The target is an XRE family transcriptional regulator from Bacteroidales, or possibly one domain of it. The site is a patch of helices and adjoining loops where aromatic side chains sit among charged and polar ones.

Target sequence: MTITQDGINITKRFFEAIEILRLDKYIRGVQTFTRNHGINYWNMMTIRKEPDKHILKPEYILWLCDDYNISLEWIMNGNGMFYKSKHNHD

The binder is an antibody Fv, with heavy-chain and light-chain variable domains: VH: EVQLVESGGGLVQPGGSLRLSCAASGFSVTSYAIHWVRQAPGKGLEWVAATFIDLGETTYADSVKGRFTISADTSKNTAYLQMNSLRAEDTAVYYCARPSKETGGALAYWGQGTLVTVSS VL: DIQMTQSPSSLSASVGDRVTITCRASQSINNSLAWYQQKPGKAPKLLIYSASNLQSGVPSRFSGSRSGTDFTLTISSLQPEDFATYYCQQVLDIITFGQGTKVEIK

Co-folded model of the target and the binder:
Amino acid sequence: MTITQDGINITKRFFEAIEILRLDKYIRGVQTFTRNHGINYWNMMTIRKEPDKHILKPEYILWLCDDYNISLEWIMNGNGMFYKSKHNHD
Amino acid sequence: EVQLVESGGGLVQPGGSLRLSCAASGFSVTSYAIHWVRQAPGKGLEWVAATFIDLGETTYADSVKGRFTISADTSKNTAYLQMNSLRAEDTAVYYCARPSKETGGALAYWGQGTLVTVSS
Amino acid sequence: DIQMTQSPSSLSASVGDRVTITCRASQSINNSLAWYQQKPGKAPKLLIYSASNLQSGVPSRFSGSRSGTDFTLTISSLQPEDFATYYCQQVLDIITFGQGTKVEIK
Repeated sequence: MTITQDGINITKRFFEAIEILRLDKYIRGVQTFTRNHGINYWNMMTIRKEPDKHILKPEYILWLCDDYNISLEWIMNGNGMFYKSKHNHD
Repeated sequence: EVQLVESGGGLVQPGGSLRLSCAASGFSVTSYAIHWVRQAPGKGLEWVAATFIDLGETTYADSVKGRFTISADTSKNTAYLQMNSLRAEDTAVYYCARPSKETGGALAYWGQGTLVTVSS
Repeated sequence: DIQMTQSPSSLSASVGDRVTITCRASQSINNSLAWYQQKPGKAPKLLIYSASNLQSGVPSRFSGSRSGTDFTLTISSLQPEDFATYYCQQVLDIITFGQGTKVEIK
């Protein structure tokens, strides 16, 4: 129904994470992630454009974090380091 | 109430340029991806390009990359397809189209098309 | 890029026939597949999205299905207004259309 501010912020951090990965040269953009997981790019971009109206599937967060060693706490709360410690993307 | 109207087609010589317009009504061009799809006479459909105007995210088919550019004038609720270095194989009816939120990128609304003819 | 191979390129059928059209994707696209109908001189009309969902206003005699990378459009009982060209379209990300299938009256 109504997406809370916490939900909006989590979705925004998910897309901030994608931009960080792009700037760090791990991916070309959203399409790299969506293609790798068979996710519809157009649906993902709708979520990006309207985070107050569309729920990000929680498994997308899990997959992004697993693929690129991103801290789940950073996505969920904005806390701590962006990447997990002791596992570095060279 | 949702409408897309293409204009700007015509006859042009190879190497020439044209700018097509896609005037939208009943929705904002910033709310949906805007697509261009073409169909050569007697042939099938070929996707050309798409843009999210508000995000500045644009994707082109390889066949037009570097020659075609999408732009927009949001105050006129209109998207444009600038076509440069035109070739005979660019001859087609050009449609603009957009999806619905629930259709996963499938194109629910189409204009009636505008004909571009590239001929000596 | 993902290629879509559509078959047959044309078919002849009578009113009341069951018609089946297939598309194969060159790699997995999950359910990101649409079907369109196009009549001469007209823009395409969306029939099916997400492989099997009927677009609003489309008769229930149209259905779509998926098996792996193989997709099927079925018209259970062909009507006079169904003589047209049909296109599949992958919509995972970069869009690719099949070559089209012309359905003609026998």

Numbering runs sequentially along each chain rather than following an antibody scheme. Swaps are always in the binder, and other residues without a chain label belong to the target. All the structures and shifts in binding here come from computation, not from experiment.

In the starting model, the target's Trp42 lies between the two antibody chains. The heavy chain reaches Met45, Arg48, Lys49 and Glu50, while the light chain meets Gln31, Arg35, Gly38, Asn40 and Tyr41. Each candidate is made from the best design so far, the incumbent, and compared with it.

The first candidate swaps heavy-chain Leu55 to Ser, Lys101 to Tyr and Gly105 to Tyr, and is predicted to bind far worse. In the incumbent, the leucine rests against Lys49, the lysine forms a salt bridge with Glu50, and the glycine grazes Trp42. The candidate cannot be placed reliably on the target, so its contacts are unknown. Lost packing, a lost charge pair and crowding near Trp42 are all plausible causes.

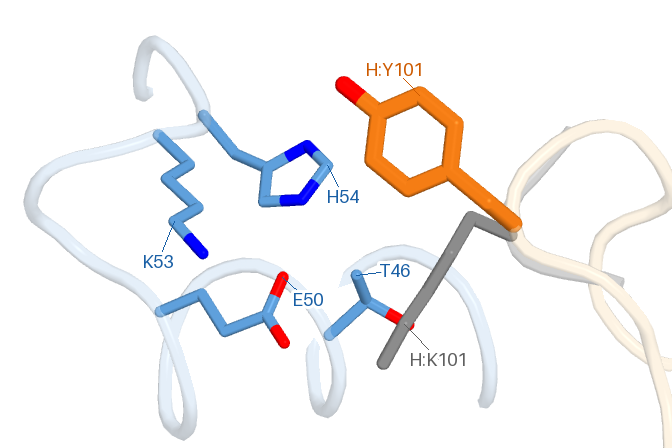
Heavy-chain Lys101 to Tyr is laid onto the incumbent's pose, with the old side chain gray, the new one orange, and the target's Thr46, Glu50, Lys53 and His54 blue. Dashes in these pictures mark polar contacts in a single prediction; the description keeps to bonds found in a majority of the models.

Changing heavy-chain Ser31 to Lys and Phe52 to Gly is predicted to weaken binding sharply. The serine only brushes Lys49, but the phenylalanine lies against Trp42, Met45 and Lys49. Glycine has no side chain to fill that space, and the added lysine could repel Lys49. With no trustworthy pose for the candidate, both explanations remain inferences.

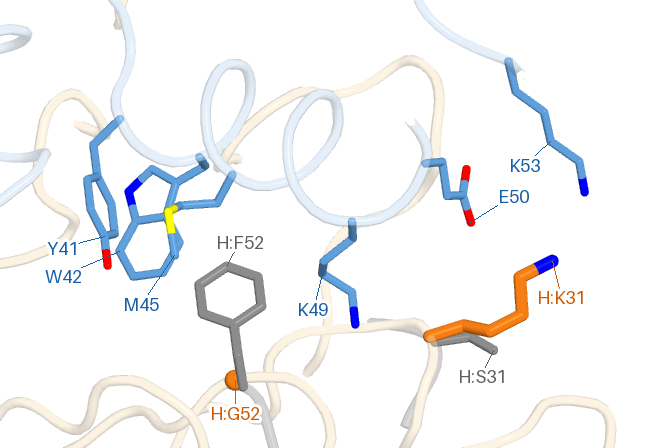
Heavy-chain Phe52 to Gly and Ser31 to Lys are overlaid on the incumbent's pose, near target residues including Trp42, Met45 and Lys49.

With light-chain Leu92 to Phe and Ile94 to Leu, the design is predicted to bind better. The phenylalanine keeps the old contact with Gly38 and the backbone hydrogen bond to Tyr41, and its ring extends over Ile39 and Asn40. Where the isoleucine hardly reached Gln31, the new leucine settles against it, and its backbone bonds to Trp42.

Broader packing seems to outweigh the losses elsewhere, which include backbone hydrogen bonds from heavy-chain Gly104 to Asn40 and from light-chain Val91 to Trp42. Neither swap can be credited alone, and both are carried forward.

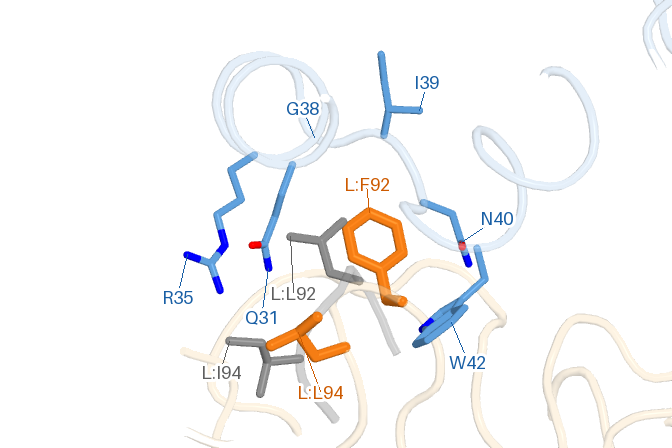
Light-chain Leu92 to Phe and Ile94 to Leu appear with Gln31, Arg35, Gly38, Ile39, Asn40 and Trp42.

The next candidate pairs heavy-chain Ser31 to Asn with light-chain Asp93 to Gly, and is predicted to bind worse. The asparagine stays as marginal to Lys49 as the serine was. The aspartate, however, had a salt bridge with Arg35 and a hydrogen bond to Gln31. Glycine offers only a backbone bond to Trp42, while light-chain Leu94 loses its own. Removing the carboxylate is the likelier cost.

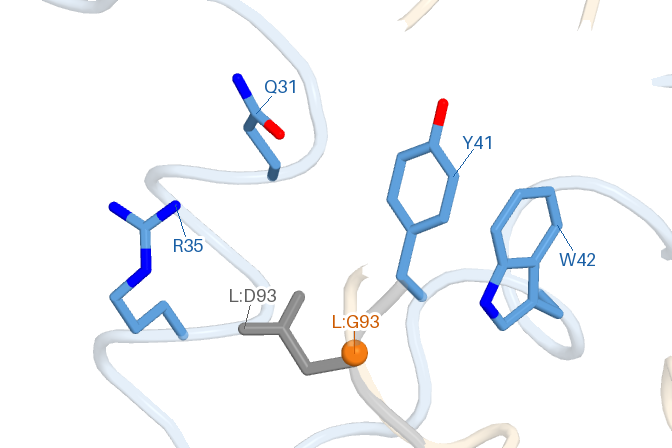
Light-chain Asp93 to Gly is shown beside Gln31, Arg35, Tyr41 and Trp42.

Swapping heavy-chain Phe52 to Gln and Leu55 to Thr is predicted to weaken binding greatly. Together, the original side chains cover Trp42, Met45, Arg48 and Lys49. Arginine and lysine have long hydrocarbon stems beneath their charged tips, so this surface may suit large nonpolar partners better than smaller, more polar ones. No dependable pose emerges to confirm that reading.

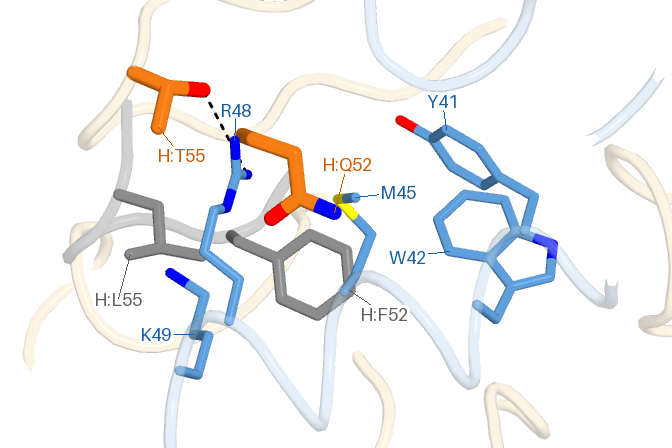
Heavy-chain Phe52 to Gln and Leu55 to Thr are drawn with Tyr41, Trp42, Met45, Arg48 and Lys49.

A candidate combining heavy-chain Gly104 to Lys and Gly105 to Pro with light-chain Ser32 to Asp is predicted to bind better. Neither glycine held a lasting contact in the incumbent. The proline now leans on Trp42, and the new lysine pairs with Glu50, although heavy-chain Lys101 gives up that same bridge. The aspartate hydrogen-bonds to Asn40, as the serine did.

Proline fits well against aromatic rings and can stiffen a loop, which may contribute here, but the effects cannot be separated. All three swaps join the incumbent.

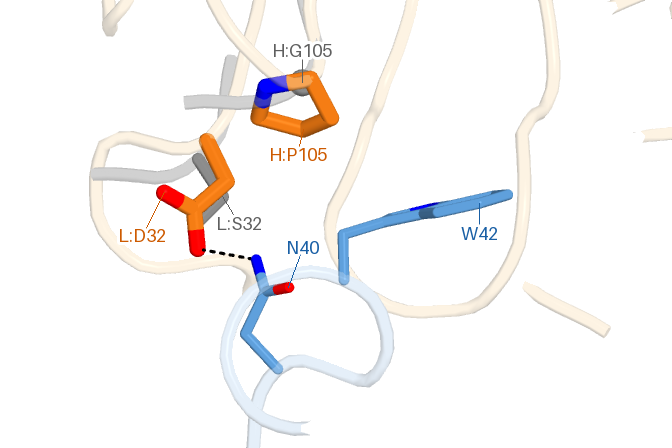
Light-chain Ser32 to Asp and heavy-chain Gly105 to Pro are seen with Asn40 and Trp42.

Heavy-chain Tyr32 to Asp, together with light-chain Asp93 to Tyr, is predicted to weaken binding. The heavy-chain position skims Lys49 before and after. The new light-chain tyrosine spreads across Gln31, Arg35 and Tyr41, but the aspartate's salt bridge and hydrogen bond are gone, as is a bridge from light-chain Asp1 to Arg35. Despite contacts gained elsewhere, packing appears to be a poor substitute for negative charge beside this arginine.

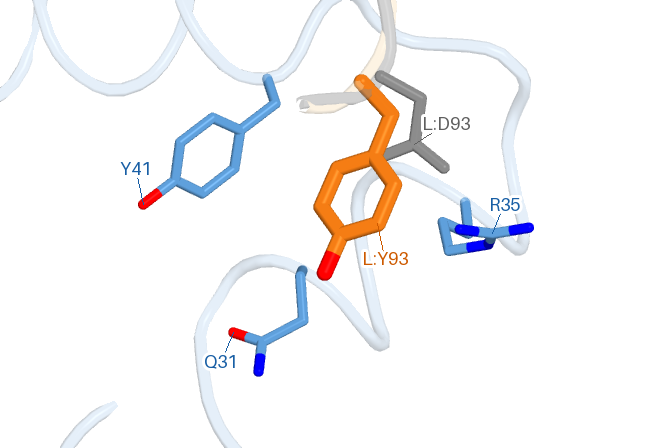
Light-chain Asp93 to Tyr is pictured with Gln31, Arg35 and Tyr41.

Swapping heavy-chain Glu57 to Val and light-chain Ile95 to Val leaves predicted binding about the same. The heavy-chain valine still touches Met45 but gives up the salt bridge with Arg48. It also removes a negative charge that sat close to the target's Glu19, so loss and relief may cancel. The light-chain valine meets Trp42 as the isoleucine did. The incumbent stays.

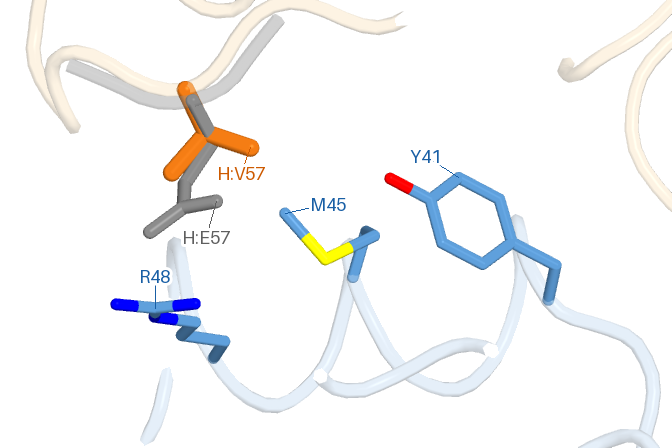
Heavy-chain Glu57 to Val is shown near Tyr41, Met45 and Arg48.

With heavy-chain Ala50 to Ser and Thr59 to Ala, the candidate is predicted to bind about as well as the incumbent. Serine preserves the contact with Trp42, while trimming the threonine removes one with Tyr41. Heavy-chain Trp47 also loses touch with Trp42. These lost contacts seem to contribute little, and neither swap is kept.

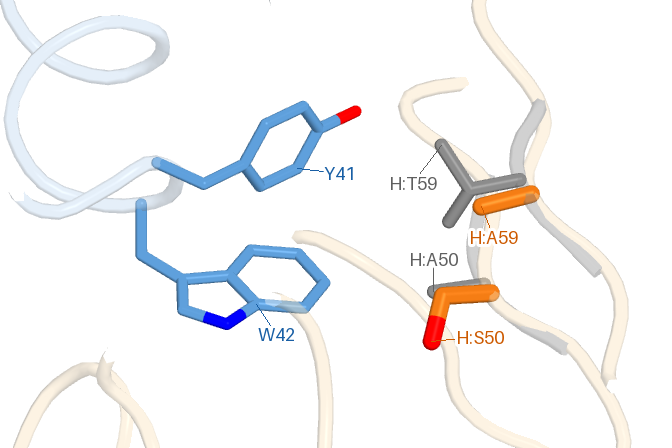
Heavy-chain Ala50 to Ser and Thr59 to Ala appear beside Tyr41 and Trp42.

Heavy-chain Thr30 to Ala and Tyr32 to His make no appreciable difference to predicted binding. The threonine bonds to Lys49 through its backbone, which alanine can do too, and the histidine, like the tyrosine, scarcely reaches that lysine. Neither side chain appears to do much at the interface, and the incumbent is unchanged.

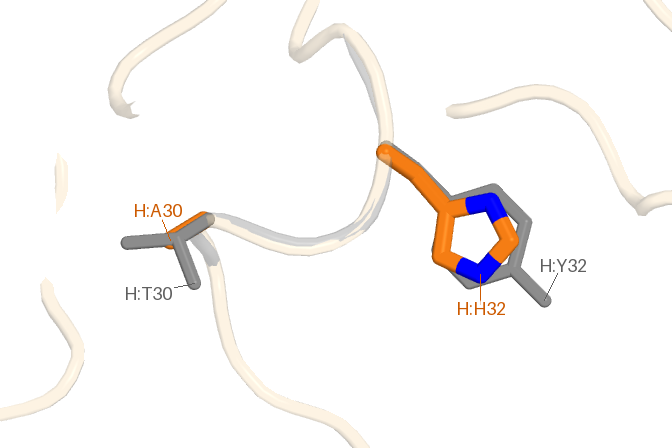
Heavy-chain Thr30 to Ala and Tyr32 to His are shown with no target residue near enough to draw.

The candidate carrying light-chain Asp93 to Trp and Leu94 to Gly is predicted to bind far worse. Tryptophan lies against Arg35 and Tyr41 without replacing the aspartate's polar bonds, and light-chain Asp1 also loses its bridge to Arg35. Glycine keeps the backbone bond to Trp42 but sheds the leucine's packing against Gln31 and Tyr41. Losing charge pairing and neighboring bulk together may explain the size of the drop.

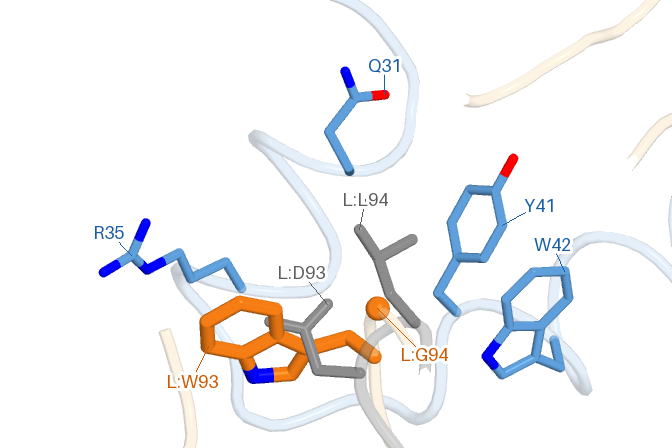
Light-chain Asp93 to Trp and Leu94 to Gly are drawn among Gln31, Arg35, Tyr41 and Trp42.

After heavy-chain Ser31 to Tyr and light-chain Val91 to Ser, predicted binding is essentially level. The tyrosine, for all its size, still only grazes Lys49. The light-chain position holds Asn40 through its backbone, and that bond survives the swap. Heavy-chain Phe52 renews a contact with Lys49 that comes and goes between models, but the candidate is not adopted.

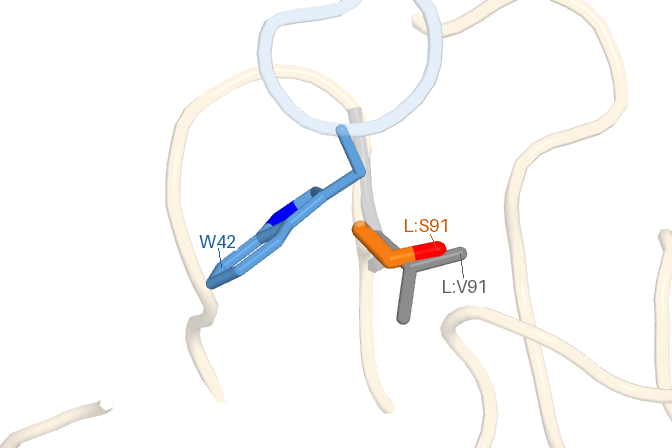
Light-chain Val91 to Ser is seen next to Trp42.

Changing light-chain Val91 to Thr and Leu94 to Glu is predicted to weaken binding. Threonine retains the backbone bond to Asn40. Glutamate gains a salt bridge with Arg35 as light-chain Asp1 loses one, and the backbone bond to Trp42 shifts to light-chain Asp93. The polar contacts are thus largely traded, while the leucine's packing against Gln31 and Tyr41 disappears, which is the probable cost.

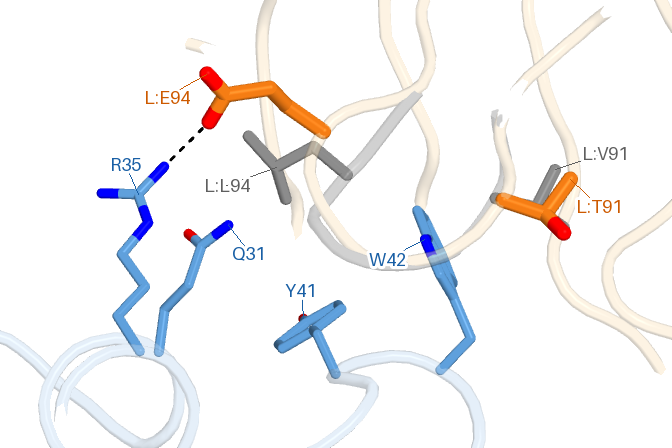
Light-chain Leu94 to Glu and Val91 to Thr are shown with Gln31, Arg35, Tyr41 and Trp42.

With heavy-chain Tyr32 to Phe and Leu55 to Gln, plus light-chain Phe92 to Met, the candidate is predicted to bind worse. The new phenylalanine loses a faint contact with Lys49. Glutamine still lies against Arg48 and Lys49 and adds hydrogen bonds to Arg48 and the Met45 backbone, though these may not repay burying a polar group. Methionine keeps the old ring's contacts except that with Asn40, another possible cost.

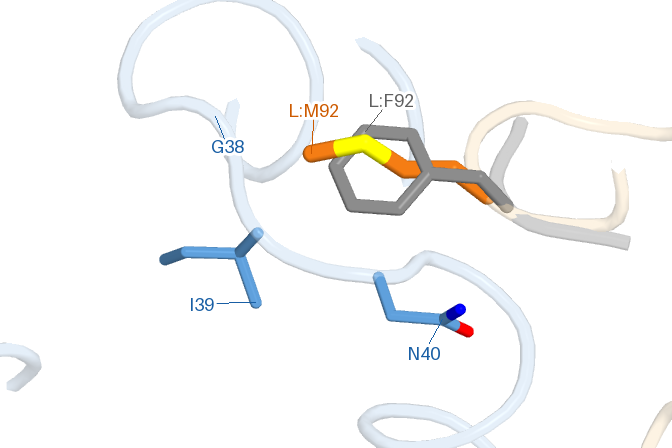
Light-chain Phe92 to Met appears with Gly38, Ile39 and Asn40.

Changing light-chain Val91 to Asn and Leu94 to Phe is predicted to strengthen binding. Asparagine keeps the backbone bond to Asn40, and phenylalanine keeps the leucine's contacts with Gln31, Tyr41 and Trp42. Elsewhere, heavy-chain Phe52 regains Lys49, light-chain Asp1 loses its bridge to Arg35, and light-chain Asp93 loses its bond to Gln31. An aromatic ring may fit Tyr41 more snugly, but the contacts do not clearly explain the gain. Both swaps are kept.

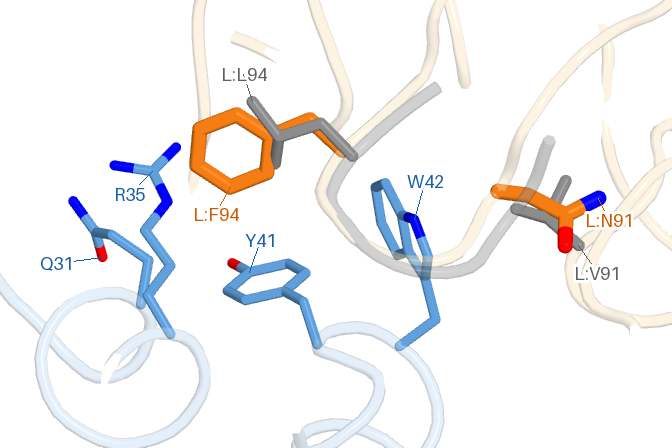
Light-chain Leu94 to Phe and Val91 to Asn are drawn with Gln31, Arg35, Tyr41 and Trp42.

This candidate is the best overall. Its interface is modelled with confidence, and it is predicted to bind far better than the start.

Final sequence: VH: EVQLVESGGGLVQPGGSLRLSCAASGFSVTSYAIHWVRQAPGKGLEWVAATFIDLGETTYADSVKGRFTISADTSKNTAYLQMNSLRAEDTAVYYCARPSKETKPALAYWGQGTLVTVSS VL: DIQMTQSPSSLSASVGDRVTITCRASQSINNDLAWYQQKPGKAPKLLIYSASNLQSGVPSRFSGSRSGTDFTLTISSLQPEDFATYYCQQNFDFITFGQGTKVEIK

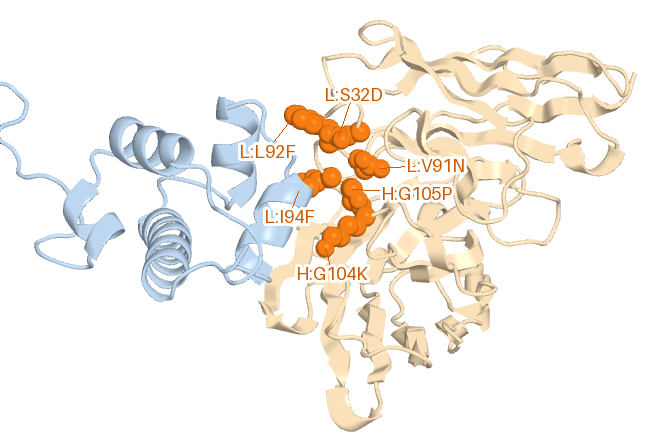
The final complex has the target in pale blue and the binder in pale orange, with side chains that differ from the start as orange spheres.

The predictions favor a binder that encloses Trp42, here with heavy-chain His35, Phe52 and Pro105 and light-chain Ile95. Heavy-chain Phe52 and Leu55 provide large nonpolar surfaces along Met45, Arg48 and Lys49. On the light chain, they favor phenylalanine at 92 over Gly38 to Asn40, aspartate at 93 for Arg35, and a bulky hydrophobic residue at 94 against Gln31 and Tyr41. Asn40 takes hydrogen bonds from light-chain Asp32 and the backbone of light-chain Asn91.

They argue against small or polar residues at heavy-chain 52 and 55, removing the charge at light-chain 93, and glycine or glutamate at light-chain 94. Heavy-chain 30, 50, 57 and 59 look more forgiving. Since every candidate combines swaps, each of these preferences remains an inference.